User: The target is a GAF domain-containing protein from Peptostreptococcus.

Target sequence: MFDIKIFDGLSTEEKYASMVMAIRGLVDTDDSVVSKLANASALINAIVGRMNWCGFYLDNGKQLELGPFQGMPACTKINYESGVCGKSFSIKKTLRVDNVHNFEGHIACDAASNSELVIPIIKDGVCKGVLDMDSAEFSRFGELEEKYIGECVKIIEAHVF

Starting minibinder: GPDAMGEILLDVIDEADLGATNDEVLELFREALEDEEDRRFFEAFREVLREFVRFFRFQRFGVPLDN

Backbone model:
């Protein structure tokens, strides 16, 4: 339904600005958390591109649990502080990893991943989970991706949780 | 910024007459923008924003995509 071809001819930054607008439209609704996050992962995956996984892990009070995502089947549970996702969750900070094989404590849920961006979802000082993005490219995620996807996460914080 | 534009877009869509065409709603959105950066974005990316109007009106109210 949403035609991604409308972004053809835009610069990367222009696509990402448009992504932020579209995320607001997808999540500023009275839909369920599952529906909002399903659409959010789909849009981010489609616009950012060159990713092999894009999805959410949500805190269930015991550990991080697989939420809505795009990509191949993944780990269903991640211990707190484990891997890039667990570390990002526990320290409440974005982790941008240019080469996952150099990350201390990396957990290879997807053997095809070489770089990873994980952004924690924080509402009222409480981490609700993370947005996790993986690419088969090294250094796929730069300052531009961190900035604009970070803005998407702020909107998700405000309108989903 | 983009988030503020998204908020204005949704406000315009929610307030517009459901009988209005998508092009009429797009014009209402253009008129609601006060920030110079947002106005430049609108003029540069009118076609993208037309698609956003079409999609979100359909999603929120069932207005036909070709209205």
């Amino acid at each position: 339904m949403f035609d991604i071809k409308i972004f053809d001819g835009l610069s990367t930054e222009e696509k990402y600005a448009s992504m932020v607008m579209a995320i607001r439209g997808l999540v500023d609704t009275d839909d369920s958390v599952v529906s909002k996050l399903a659409n959010a992962s789909a849009l981010i995956n489609a616009i950012v591109g060159r990713m092999n996984w894009c999805g959410f892990y949500l805190d269930n009070g015991k550990q991080l649990e697989l939420g809505p995502f795009q990509g191949m089947p993944a780990c269903t549970k991640i211990n707190y502080e484990s891997g890039v996702c667990g570390k990002s969750f526990s320290i409440k900070k974005t982790l941008r990893v240019d080469n996952v094989h150099n990350f201390e404590g990396h957990i290879a849920c997807d053997a095809a991943s070489n770089s990873e961006l994980v952004i924690p979802i924080i509402k009222d000082g409480v981490c609700k989970g993370v947005l996790d993005m993986d690419s088969a490219e090294f250094s796929r995620f730069g300052e531009l991706e961190e900035k604009y996807i970070g803005e998407c996460v702020k909107i998700i914080e405000a309108h989903v949780f | 910024g983009p988030d503020a534009m998204g908020e204005i877009l949704l406000d315009v869509i929610d307030e517009a007459d459901l009988g209005a065409t998508n092009d009429e709603v797009l014009e209402l959105f253009r008129e609601a923008l006060e920030d110079e950066e947002d106005r430049r974005f609108f003029e540069a990316f009118r076609e993208v924003l037309r698609e956003f109007v079409r999609f979100f009106r359909f999603q929120r109210f069932g207005v036909p995509l070709d209205n």

Expert: Every structure and binding effect described here is a computational prediction, not a measurement.

User: The starting design is the template, and the first variant swaps in P2A and F56Y. Binder Pro2 rests on target Ala17 and Val20, and binder Phe56 on target Ala22, Gly25 and Leu26. Is predicted binding stronger or weaker?

Expert: Weaker, in the prediction. No reliable pose emerges, so the cause is uncertain. Alanine offers less packing surface, and tyrosine brings a hydroxyl to a nonpolar patch.

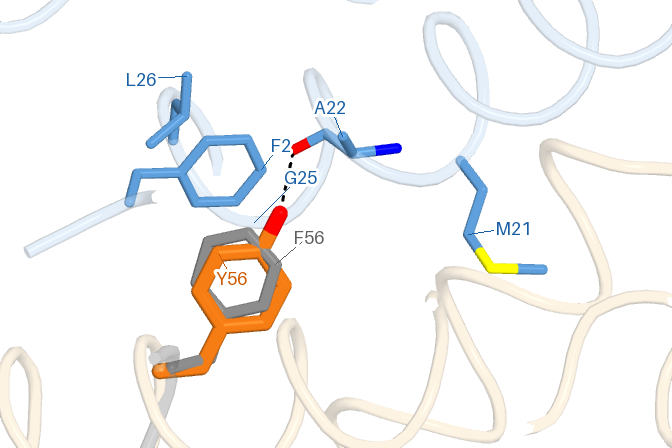
F56Y beside target Ala22, Gly25 and Leu26, with the old side chain gray, the new one orange and target residues blue. In every panel, a dashed line is a polar contact in that particular model; only those that persist from model to model count as bonds in the text.

User: How would L10I with F55L fare? Binder Leu10 lies against target Arg24, Gly25 and Asp28, while binder Phe55 covers target Met1, Phe2 and Leu26.

Expert: Likely worse than the template. Ile10 keeps only Gly25, Leu55 keeps only Phe2, and binder Phe52 loses target Met21. Both replacements are hydrophobic, so shape and reach probably matter.

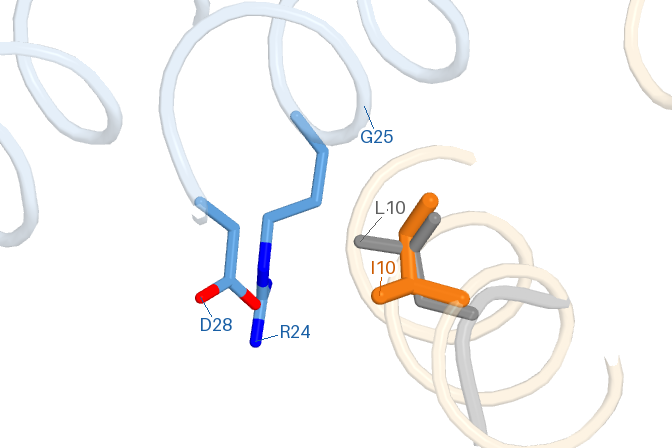
L10I with target Arg24, Gly25 and Asp28.

User: Would you expect F56L with F58L to destabilise the complex? Binder Phe56 sits on target Ala22, Gly25 and Leu26; binder Phe58 has no steady contact.

Expert: Yes, it is likely destabilised. The binder cannot be placed with confidence. Leucine may cover that patch less well than a flat ring, though the swap at 58 could contribute.

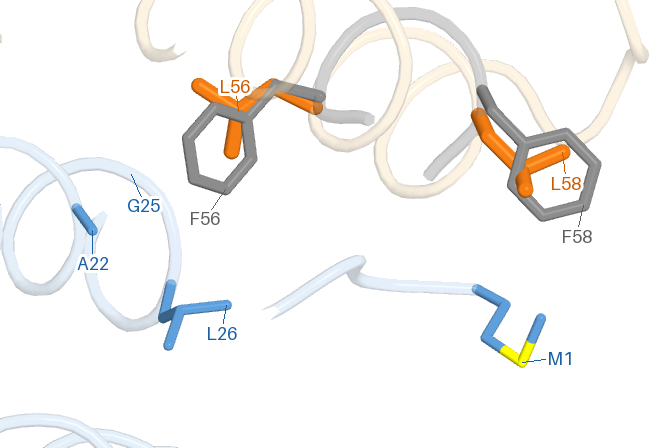
F56L and F58L near target Met1, Ala22, Gly25 and Leu26.

User: Is F56L combined with L9K and Q59E a downgrade? Besides Phe56 on its patch, binder Leu9 grazes target Met21, and binder Gln59 brushes target Gly25, Leu26 and Asn39.

Expert: Yes, a large predicted downgrade, with no dependable pose. New charges beside nonpolar surface may compound the loss of the ring.

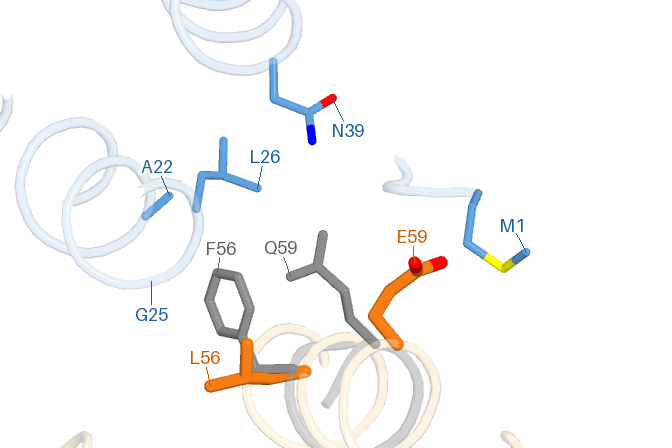
F56L and Q59E, laid onto the template's pose, near target Ala22, Gly25, Leu26 and Asn39.

User: Would G6D with F52G hurt the grip? Binder Gly6 just reaches target Met21 and Arg24. Binder Phe52 nestles among target Phe2, Phe7, Ser18, Met21 and Ala22.

Expert: Yes, predicted binding weakens greatly, and the pose is unresolved. Glycine would empty a hydrophobic pocket and loosen the helix, while aspartate would put a charge against Met21. Either could be costly.

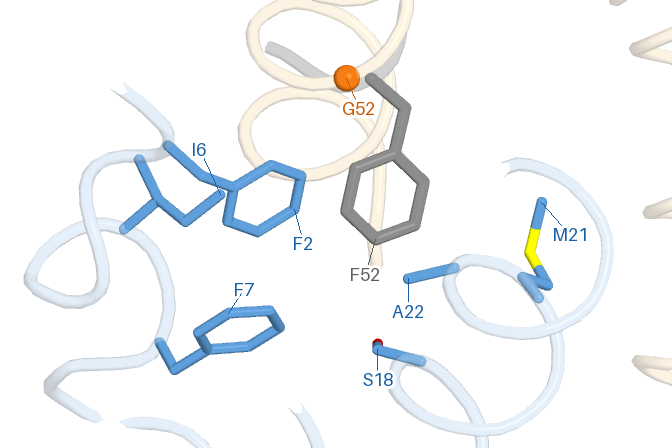
F52G, laid onto the template's pose, among target Phe2, Phe7, Ser18, Met21 and Ala22.

User: Would E7D with L49P tighten or loosen the grip? Binder Glu7 forms a salt bridge with target Arg24, and binder Leu49 leans on target Met21.

Expert: Neither, likely, so the template stays. Asp7 keeps the bridge, while Pro49 loses steady contact. Binder Val48 shifts from target Ile6 to Leu10, binder Phe41 gains target Glu14, and binder Glu51 hydrogen-bonds to the backbone of target Asp3. These gains may offset the losses, though proline usually strains a helix.

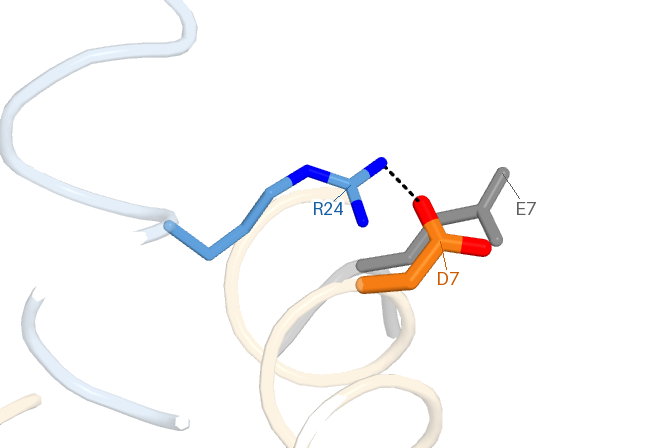
E7D beside target Arg24.

User: Is a variant with G6A and F29L a stronger or weaker binder? Binder Gly6 skims target Met21 and Arg24, and binder Phe29, in the second helix, contacts Met21.

Expert: Much stronger, by prediction, and it becomes the template. Ala6 packs against Met21 and Arg24, while Leu29 makes no steady contact. Binder Glu51 gains the backbone bond to target Asp3, and binder Glu7 loses its salt bridge. Alanine plausibly fills a small gap and steadies the first helix, but its effect is not separated from that of F29L.

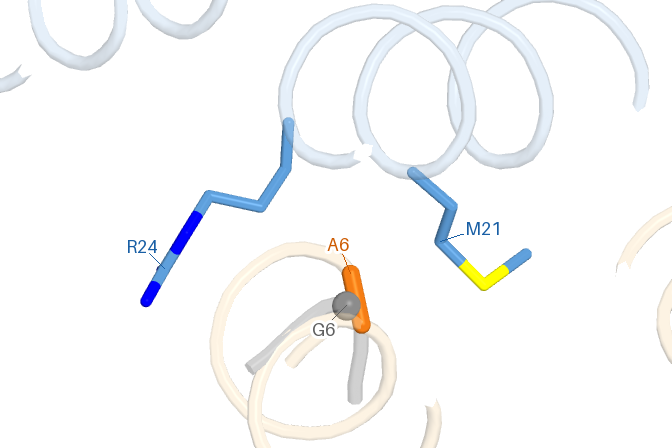
G6A with target Met21 and Arg24.

User: How would the new template fare with P2S and L10A? Binder Pro2 contacts target Ala17 and Val20; binder Leu10 spans target Arg24, Gly25 and Asp28.

Expert: Likely far worse, and no convincing pose is found. Both swaps remove nonpolar surface, which may leave the first helix poorly anchored.

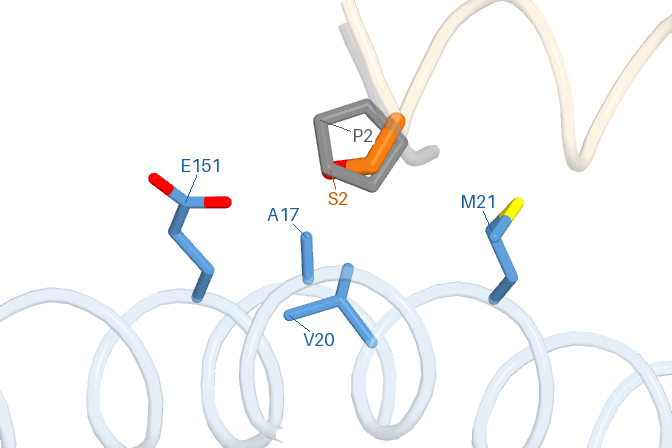
P2S near target Ala17, Val20 and Met21.

User: Would A6L with F45S destabilise the complex? Binder Ala6 fits against target Met21 and Arg24, and binder Phe45 now covers target Glu14, Ala17 and Met21.

Expert: Yes, it is likely destabilised severely, with no trustworthy pose. Leucine may be too bulky for the gap at 6, and serine too small and polar for 45.

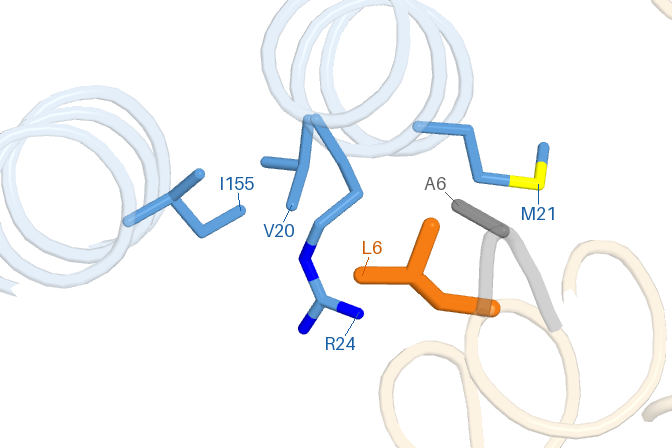
A6L near target Val20, Met21, Arg24 and Ile155.

User: Should E7A with A44R count as a downgrade? Binder Glu7 still lies against target Arg24, while binder Ala44 has no steady partner.

Expert: No, it is a predicted upgrade, and both swaps join the template. Ala7 only grazes Arg24, but Arg44 forms a salt bridge with target Glu14. That charge pairing is a plausible source of the gain, and an acid at 7 appears dispensable.

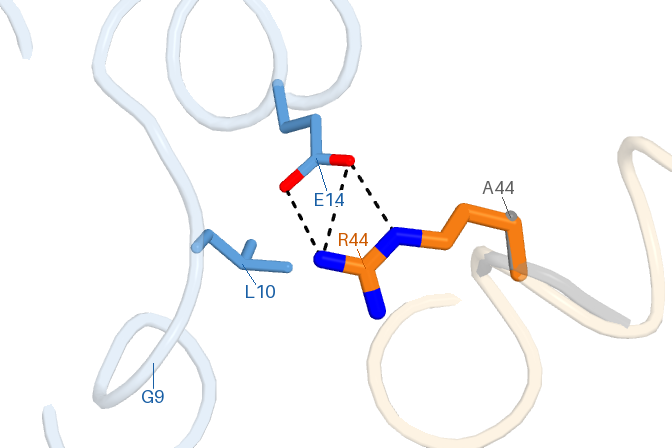
A44R with target Gly9, Leu10 and Glu14.

User: Would A7L with F56L hurt the grip? Binder Ala7 is at the edge of target Arg24, and binder Phe56 remains on target Ala22, Gly25 and Leu26.

Expert: Yes, modelled binding weakens sharply. Leu7 packs on Arg24, but Leu56 retains only Gly25, and binder Phe55 loses target Phe2. The ring at 56 seems to provide coverage that leucine cannot, and may support its neighbour.

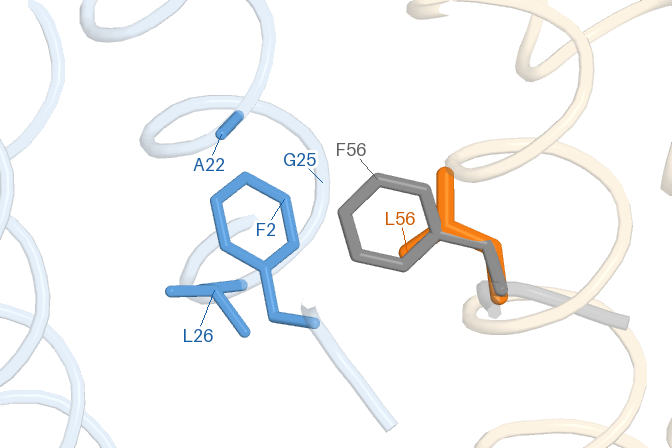
F56L with target Phe2, Ala22, Gly25 and Leu26.

User: Would E47D with E51R tighten or loosen it? Binder Glu47 brushes target Ile6. Binder Glu51 rests on target Asp3 and Ile6 and hydrogen-bonds to that aspartate's backbone.

Expert: Loosen it, according to the prediction. Asp47 has no steady contact, and Arg51 keeps only Ile6. Binder Arg54 also loses a hydrogen bond to the backbone of target Met1. Arginine cannot accept a backbone hydrogen bond as glutamate can, which may weaken the hold on the target's N-terminus.

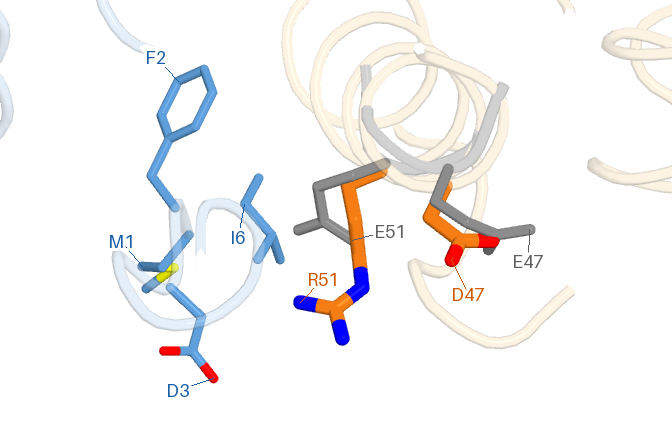
E51R and E47D near target Met1, Phe2, Asp3 and Ile6.

User: Is a variant with P2L and F41V stronger or weaker? Binder Pro2 sits on target Ala17 and Val20, and binder Phe41 now touches target Met21.

Expert: Predicted to be far weaker. Leu2 trades Val20 for Met21, and Val41 makes no steady contact. Binder Leu10 loses target Asp28, although binder Arg60 gains a backbone bond to target Gly25. Valine is probably too short, and Leu2 may shift the first helix.

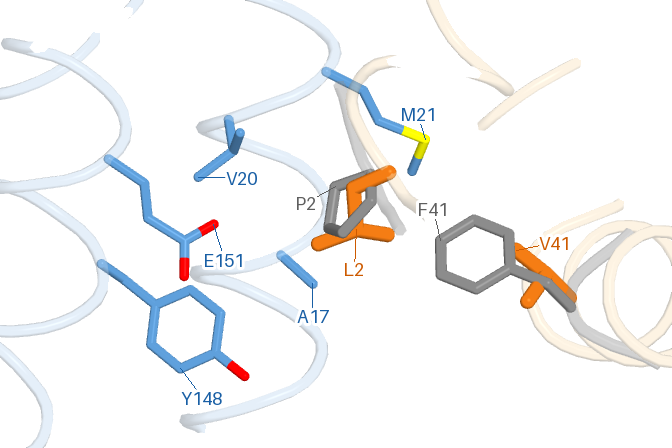
P2L and F41V near target Ala17, Val20 and Met21.

User: How would F41L with F56Y fare? Binder Phe41 reaches target Met21, and binder Phe56 covers target Ala22, Gly25 and Leu26.

Expert: Likely far worse than the template. Leu41 also falls short of the target. Tyr56 hydrogen-bonds to the Ala22 backbone and keeps Gly25, but leaves Leu26. Binder Phe52 loses target Ser18, and binder Arg54 its bond to target Met1. The new hydrogen bond apparently cannot make up for the lost packing.

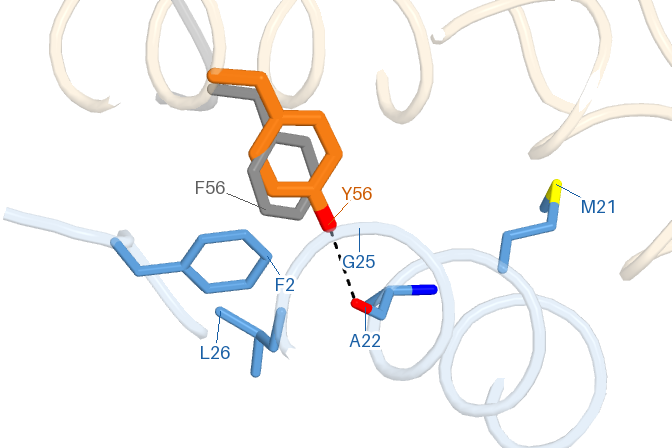
F56Y with target Met21, Ala22, Gly25 and Leu26.

User: Would you expect L9M, L29Y and F45L to destabilise the complex? Binder Leu9 and Leu29 lack steady contacts, while binder Phe45 lies on target Glu14, Ala17 and Met21.

Expert: No, it is likely stabilised, and all three enter the template. Met9 has no steady contact, Tyr29 grazes Met21, and Leu45 moves onto target Leu10. Binder Phe41 shifts from Met21 to Ala17, binder Val48 gains target Ile6, and binder Leu49 gains Met21. Binder Glu51 and Arg54 lose their backbone bonds. A smaller hydrophobe at 45 may let the third helix settle better, though no single swap can be credited.

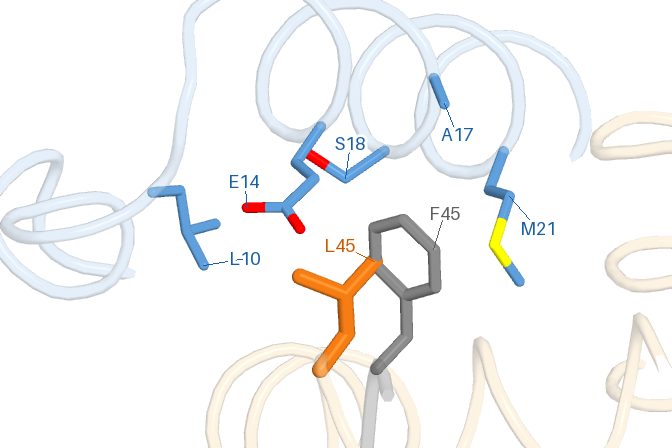
F45L with target Leu10, Glu14, Ala17, Ser18 and Met21.

User: Is R44Q with L49N a downgrade? Binder Arg44 pairs with target Glu14 and hydrogen-bonds to the backbone of target Gly9. Binder Leu49 rests on target Met21.

Expert: Yes, a steep predicted downgrade, leaving the pose uncertain. Glutamine cannot form the salt bridge, and asparagine is polar beside Met21. Since proline at 49 is tolerated in an earlier variant, losing leucine's contact alone is an unlikely explanation.

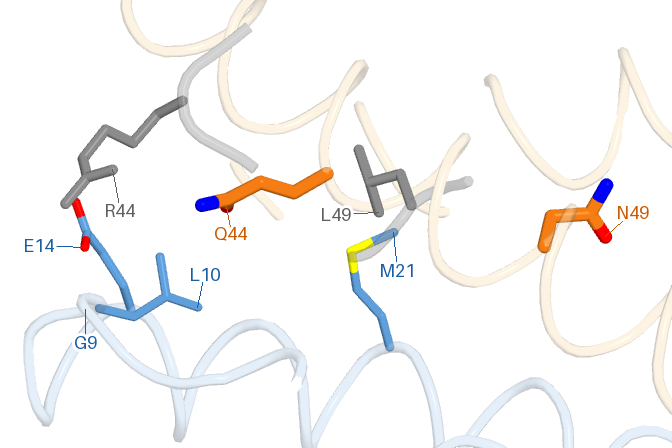
R44Q and L49N, laid onto the template's pose, near target Gly9, Leu10, Glu14 and Met21.

User: Would L10D with F55Q hurt the grip? Binder Leu10 lies along target Arg24, Gly25 and Asp28, and binder Phe55 against target Met1, Phe2 and Leu26.

Expert: Yes, computed binding drops heavily. Asp10 sits near the like-charged Asp28, and binder Arg60 loses its bond to that residue's backbone. Gln55 keeps Met1 and Phe2, adding a backbone bond to Met1, but loses Leu26. Repulsion and reduced hydrophobic cover probably both contribute.

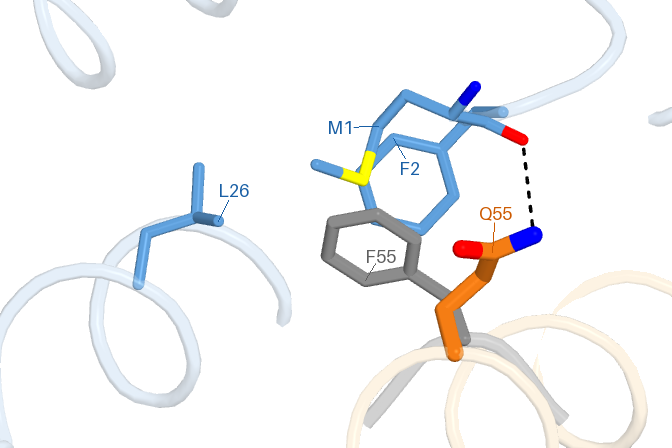
F55Q with target Met1, Phe2 and Leu26.

User: Which design is best overall?

Expert: The current template, carrying G6A, E7A, L9M, F29Y, A44R and F45L. It is predicted to bind far better than the start, with a confidently modelled interface.

Final sequence: GPDAMAAIMLDVIDEADLGATNDEVLELYREALEDEEDRRFFERLREVLREFVRFFRFQRFGVPLDN

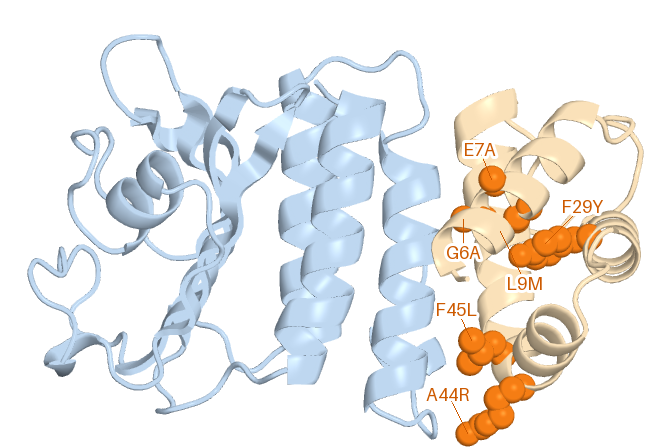
The final complex, with the target pale blue, the binder pale orange and side chains that differ from the start as orange spheres.

User: What does this target want from a binder?

Expert: The predictions favor broad hydrophobic cover from the binder's third helix: Phe52 in the pocket between target Phe2, Phe7 and Met21, Phe55 over Met1, Phe2 and Leu26, and Phe56 across Ala22, Gly25 and Leu26. Binder Phe41, Leu45, Val48 and Leu49 extend that surface.

On the first helix, they favor Pro2 against target Ala17 and Val20, a small alanine at 6 against Met21 and Arg24, and Leu10 over Gly25. At the rim, binder Arg44 pairs with target Glu14, binder Asp3 with target Arg24, and binder Arg60 bonds to the backbone of target Asp28. Binder positions 7 and 29 appear more forgiving.

Because the swaps come in combinations, individual blame is tentative. Still, the predictions argue against replacing the phenylalanines at 41, 52, 55 and 56, bulk or charge at 6, small polar residues at 45 or 49, arginine at 51, and an acid at 10 facing target Asp28.